The target is the acyl carrier protein of Nitrosomonas marina.

Target sequence: MSANKVVKGILSEKLGVDRRSIRMESRIGDDLGADSLKYLEIIIALESGLDIRIEDADAEKVVTVRDLLDVVRNEVDLKRQAKAA

Starting nanobody, numbered sequentially along the chain: QVQLQESGGGLVQAGGSLRLSCAASGRTSSIDAMGWFRQAPGKEREFVAAIERFLGTTKYVDSVKGRFTISRDNSKNTVYLEMNSLKPEDTAVYYCGAETRYGSISTDPSGYDYWGQGTQVTVSS

Predicted complex (target, then binder):
Amino acid sequence: MSANKVVKGILSEKLGVDRRSIRMESRIGDDLGADSLKYLEIIIALESGLDIRIEDADAEKVVTVRDLLDVVRNEVDLKRQAKAA
Amino acid sequence: QVQLQESGGGLVQAGGSLRLSCAASGRTSSIDAMGWFRQAPGKEREFVAAIERFLGTTKYVDSVKGRFTISRDNSKNTVYLEMNSLKPEDTAVYYCGAETRYGSISTDPSGYDYWGQGTQVTVSS
């Protein structure tokens, strides 16, 4: 399952927004309505759903859906590399 | 425990500008939002502006919109308030506050768990 599909699915579920209205440039707070508690719930759901860890420093840099997807893809890639070692 | 230290206050003529800073130290990872309140003599402490640690969401009181800008440098645990087009009614002690409960930014002082000592801003006509 692609990271894009997982990220959009969790955003849609946790924020109650239509998946089709979520764009890469959508701001997770201002456009999609997340407050800080909902944002942390989204992070936890992504970590559980993809079996990855997202550090606070990386989570703090996220504003848009594209930002979140980039963080998630990087962590998935790092996990794949660690298994190959 | 969290300690907050304000700086940047002073005396300025009407129409002038000041930049306030608030540096947080201690258990800063517990902070969800930092903001500014102000208190003029004989008045209650009133909300000015705040910014969330995550997503960078901001909130302002209507009387400062377009004149004040809040920003945050997470790497320094420091929040800034750029105050432009200052008016005599902006004269007050400005207090930095930190909120540790996640959720929407509180505009009530009771929502903030930690406070600085305050910095005086005086705007002369």

All structures and binding outcomes here come from computation, not measurement.

## Candidate 1

The binder's CDR2 takes two substitutions, E to L at position 52 and R to Y at position 53. E52 grazes target S36, while R53 forms salt bridges with target D56 and E60. The variant is predicted to be a compromised binder. The model cannot place it reliably. Tyrosine cannot supply arginine's positive charge, a plausible cost, though this pair alone does not separate the substitutions.

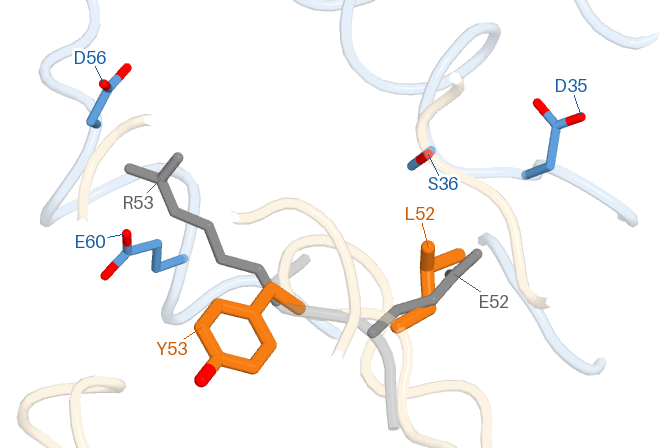
R53Y and E52L, overlaid on the earlier pose near target D35, S36, D56 and E60, with old side chains gray, new ones orange and target residues blue. These views use one predicted model apiece and draw its polar contacts as dashes; some don't hold up in repeat predictions, and the text doesn't count them.

## Candidate 2

S to H at position 104 changes a CDR3 residue that only brushes target D35. The expected effect on affinity is detrimental. No dependable pose emerges, and so faint an original contact does not explain the loss.

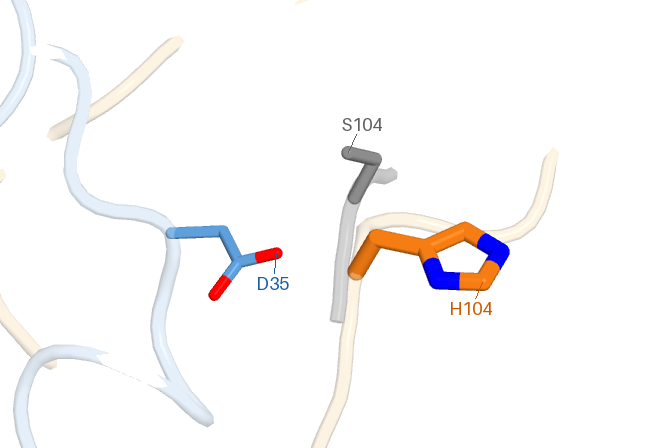
S104H beside target D35.

## Candidate 3

L to K at position 55 replaces a CDR2 leucine lying against target I28, A34 and Y39. Binding drops, per the model. The pose is uncertain, but this largely nonpolar patch probably offers little to compensate for burying a charge.

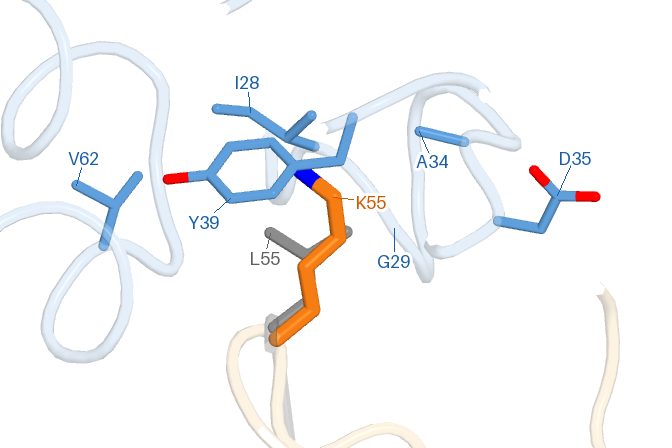
L55K, overlaid on the earlier pose near target I28, G29, A34, D35, Y39 and V62.

## Candidate 4

The substitutions are R to N at position 53, Y to W at 102 and G to N at 103. Binder R53 pairs with target D56 and E60, Y102 rests on target S36, L37 and L40, and G103 hydrogen-bonds through its backbone to target S36. The variant models as a weaker binder. Its placement is unresolved. Lost charge pairing or crowding in CDR3 could each be responsible.

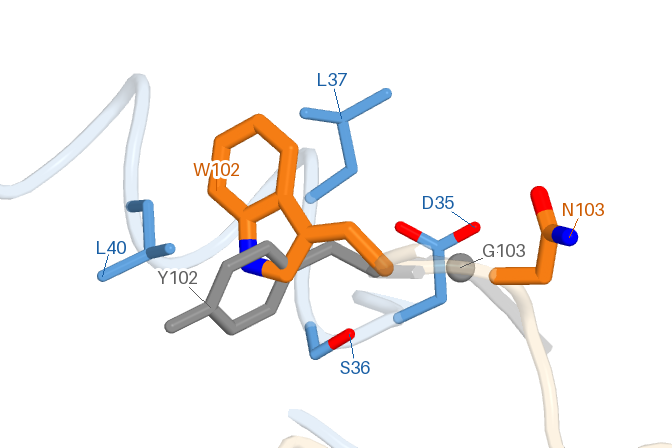
Y102W and G103N, overlaid on the earlier pose near target D35, S36, L37 and L40.

## Candidate 5

Y to F at position 102 accompanies S to G at 104. The tyrosine covers target S36, L37 and L40, and the serine skims target D35. The predicted effect on affinity is unfavorable. No trustworthy pose results. Both substitutions remove a hydroxyl and glycine may loosen the loop, but the contacts do not identify a cause.

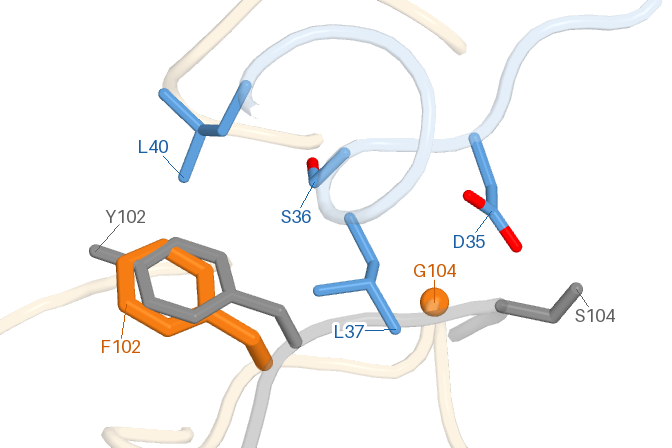
Y102F and S104G with target D35, S36, L37 and L40.

## Candidate 6

E to L at position 52 now comes alone, replacing the glutamate at the edge of target S36. Modelled binding rises sharply, and this candidate becomes the reference. L52 still hardly reaches S36, although binder L55 gains contact with target G29. The benefit may come from removing a negative charge near target D35 and other acidic residues. The result also points to R53Y as the liability in candidate 1.

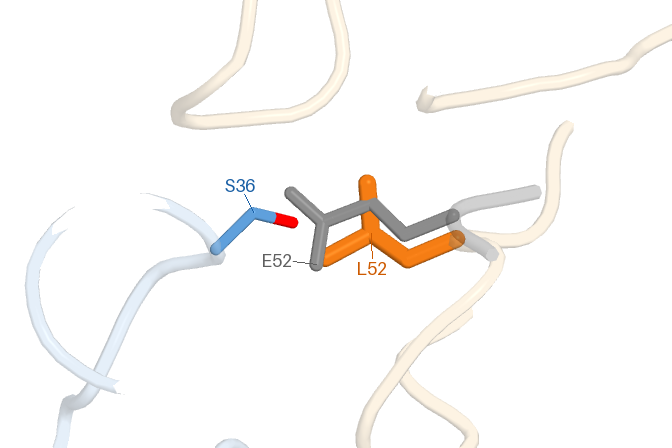
E52L beside target S36.

## Candidate 7

F to W at position 54 is paired with Y to Q at 102. Binder F54 sits against target Y39, L40, A59 and E60, while Y102 meets target S36 and L40 in this reference. The variant is predicted to be a severely compromised binder. It has no reliable pose. Both positions border target L40, so changing them together may unsettle the fit in this background.

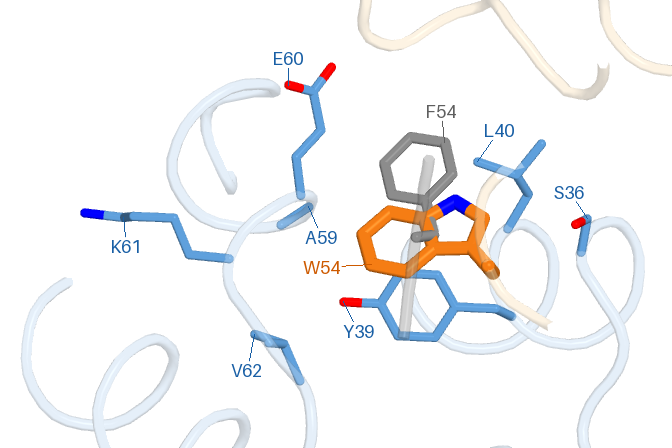
F54W with target S36, Y39, L40, A59, E60, K61 and V62.

## Candidate 8

The substitutions are T to K at position 58 and G to A at 103. Binder T58 has no lasting target contact, while G103 shares a backbone-to-backbone hydrogen bond with target S36. The computed effect on affinity is strongly detrimental. The binding geometry is unresolved. Even a methyl group might hinder the close backbone approach at 103, though T58K cannot be excluded.

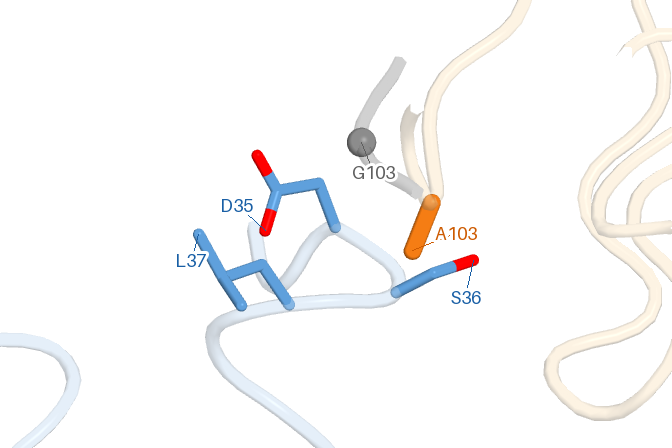
G103A, overlaid on the earlier pose near target D35, S36 and L37.

## Candidate 9

F to Y at position 54 comes with G to R at 103. The phenylalanine contacts target Y39, L40, A59 and E60, and the glycine bonds to the backbone of target S36. Binding falls steeply, per the model. No convincing pose is found. A side chain at 103 is again a suspect, as is a hydroxyl entering the mostly nonpolar site around binder position 54.

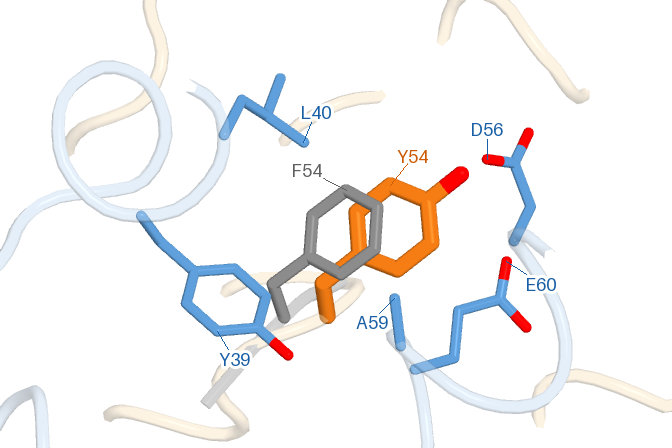
F54Y, overlaid on the earlier pose near target Y39, L40, D56, A59 and E60.

## Candidate 10

T to L at position 57 joins S to K at 104. Binder T57 lightly touches target G29 and D30, and S104 does the same with target D35. The variant is predicted to be an improved binder and becomes the reference. L57 now rests on G29 and D30, and K104 lies against D35. Longer side chains appear to close gaps, and lysine suits an acidic neighbor, although no salt bridge is seen. The credit cannot be divided.

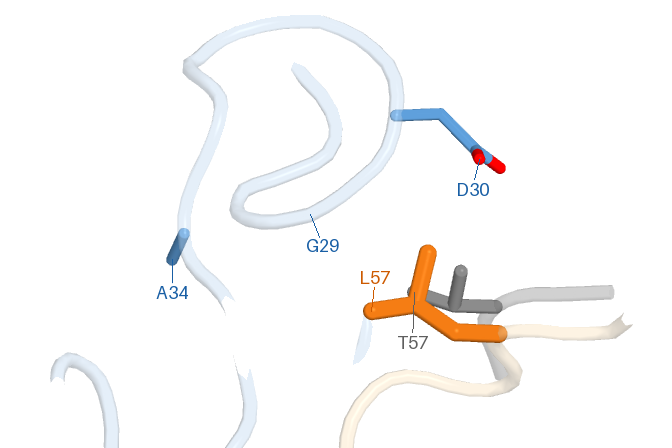
T57L with target G29, D30 and A34.

## Candidate 11

Y to Q at position 102 is combined with K back to S at 104. Here binder Y102 contacts target L37 and L40, and K104 contacts target D35. The expected effect on affinity is negative. Q102 only grazes L40, S104 has no stable partner, and binder G103 loses a hydrogen bond to target S36. CDR3 seems to loosen as a whole, perhaps because both residues flanking G103 shrink together.

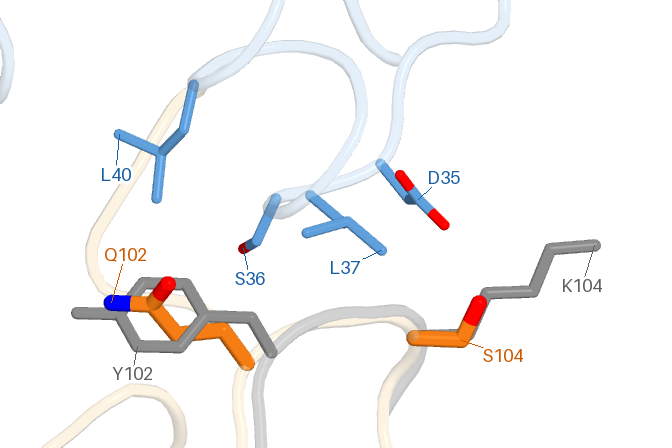
Y102Q and K104S with target D35, S36, L37 and L40.

## Candidate 12

The substitutions are F to L at position 54, G to M at 56 and Y to I at 102. Binder F54 lies on target Y39, L40, A59 and E60, G56 skims target V63, and Y102 meets target L37 and L40. Predicted binding drops markedly.

L54 trades target A59 for S36, M56 settles on V63, I102 adds S36, and binder L55 reaches target V62. However, binder R53 loses its salt bridge to target D56, and both R53 and framework N74 stop packing against target E60. The new contacts apparently fail to offset this disruption, which no single substitution can be blamed for.

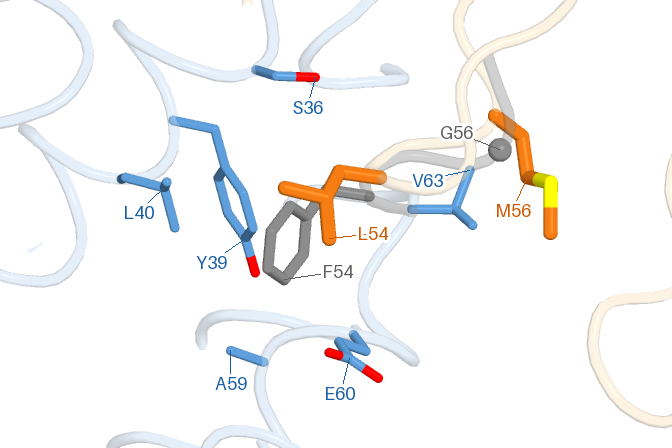
F54L and G56M with target S36, Y39, L40, A59, E60 and V63.

## Candidate 13

F to W at position 54 comes alone, enlarging the ring that faces target Y39, L40, A59 and E60. The variant models as a binder about equivalent to the reference, and is not carried forward. W54 keeps those partners and adds target S36. The site seems to have room for the larger ring without rewarding it.

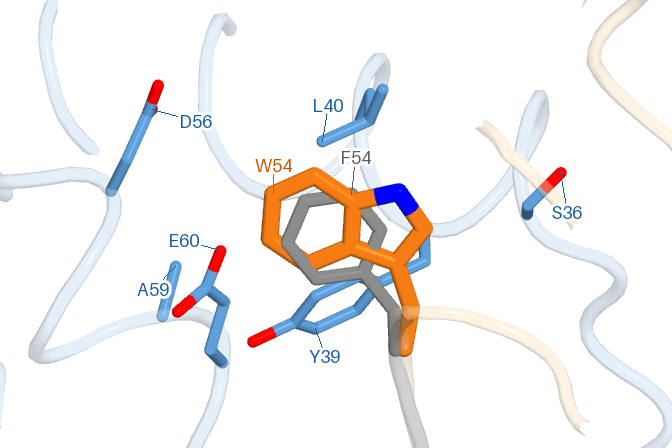
F54W with target S36, Y39, L40, D56, A59 and E60.

## Candidate 14

F to M at position 54, L to F at 55 and G to I at 103 arrive together. Binder F54 covers target Y39, L40, A59 and E60, L55 adjoins target I28, A34 and Y39, and G103 hydrogen-bonds to target S36. The predicted effect on affinity is highly detrimental. The model settles on no clear pose. All three stay nonpolar, so altered shape is the likelier problem, possibly including bulk at 103.

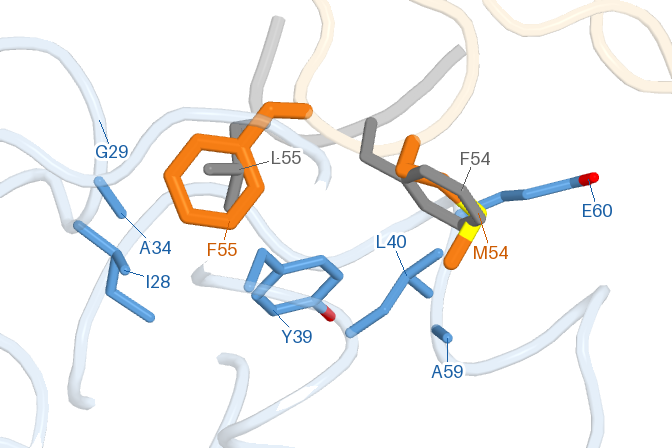
L55F and F54M, overlaid on the earlier pose near target I28, G29, A34, Y39, L40, A59 and E60.

## Candidate 15

The substitutions are L to Q at position 52, F to W at 54 and Y to Q at 102. Binder L52 scarcely meets target S36, F54 contacts target Y39, L40, A59 and E60, and Y102 rests on target L37 and L40. Binding rises, per the model, making this the reference.

Q52 lies against target S36 and hydrogen-bonds to it, W54 adds target S36 and D56, and Q102 keeps both leucines. Binder N74 loses contact with target E60. Glutamine at 52 plausibly supplies a polar partner without restoring glutamate's charge, but its contribution is not isolated. W54 and Q102 fared badly together in candidate 7, so their value appears to depend on the surrounding residues.

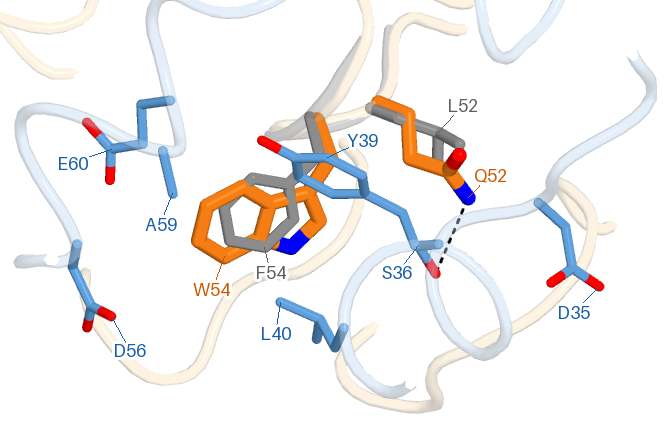
F54W and L52Q with target D35, S36, Y39, L40, D56, A59 and E60.

## Candidate 16

G to L at position 56 adds a side chain where the binder just brushes target V63. The variant is predicted to be a poorer binder. L56 gains packing against V63, but binder L55 loses target A34. As with methionine in candidate 12, reaching V63 coincides with lost contacts elsewhere, suggesting that glycine helps CDR2 sit properly.

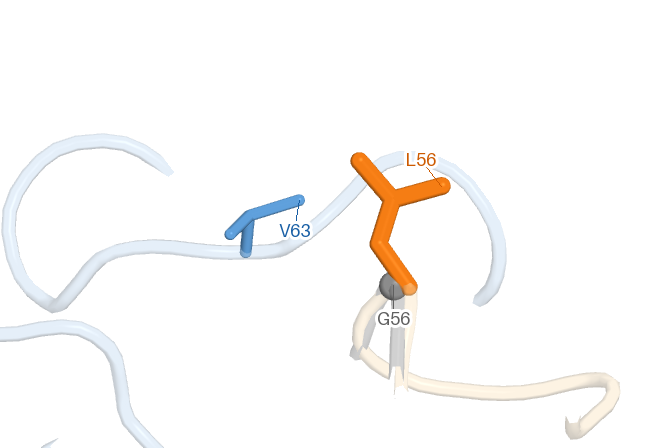
G56L beside target V63.

## Final design and target preferences

Candidate 15 is the best overall, with a confidently modelled interface and much better predicted binding than the start. It carries E52Q, F54W, T57L, Y102Q and S104K.

Final sequence: QVQLQESGGGLVQAGGSLRLSCAASGRTSSIDAMGWFRQAPGKEREFVAAIQRWLGLTKYVDSVKGRFTISRDNSKNTVYLEMNSLKPEDTAVYYCGAETRQGKISTDPSGYDYWGQGTQVTVSS

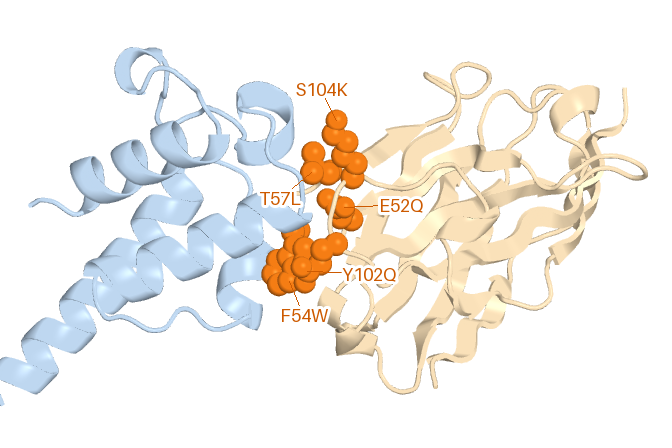
The final complex, with the target pale blue, the binder pale orange and side chains that differ from the start as orange spheres.

The predictions favor a CDR2 with arginine at 53 for target D56 and E60, an aromatic F or W at 54 against target Y39, L40 and A59, and leucine at 55 against target I28, A34 and Y39. They favor an uncharged residue at 52, where glutamine joins binder D32 and G103 in hydrogen-bonding to target S36. Binder L57 and K104 are favored as a pair, covering target G29, D30 and D35. Position 102 needs to keep contact with target L37 and L40, which tyrosine does and glutamine can in a suitable background.

The predictions argue against a negative charge at binder position 52, lysine at 55, histidine at 104 and bulk at 56. Every candidate replacing R53 or G103 also fares worse, though G103 is never changed alone. Above all, they disfavor adding contacts at the expense of existing salt bridges, backbone hydrogen bonds or nonpolar packing.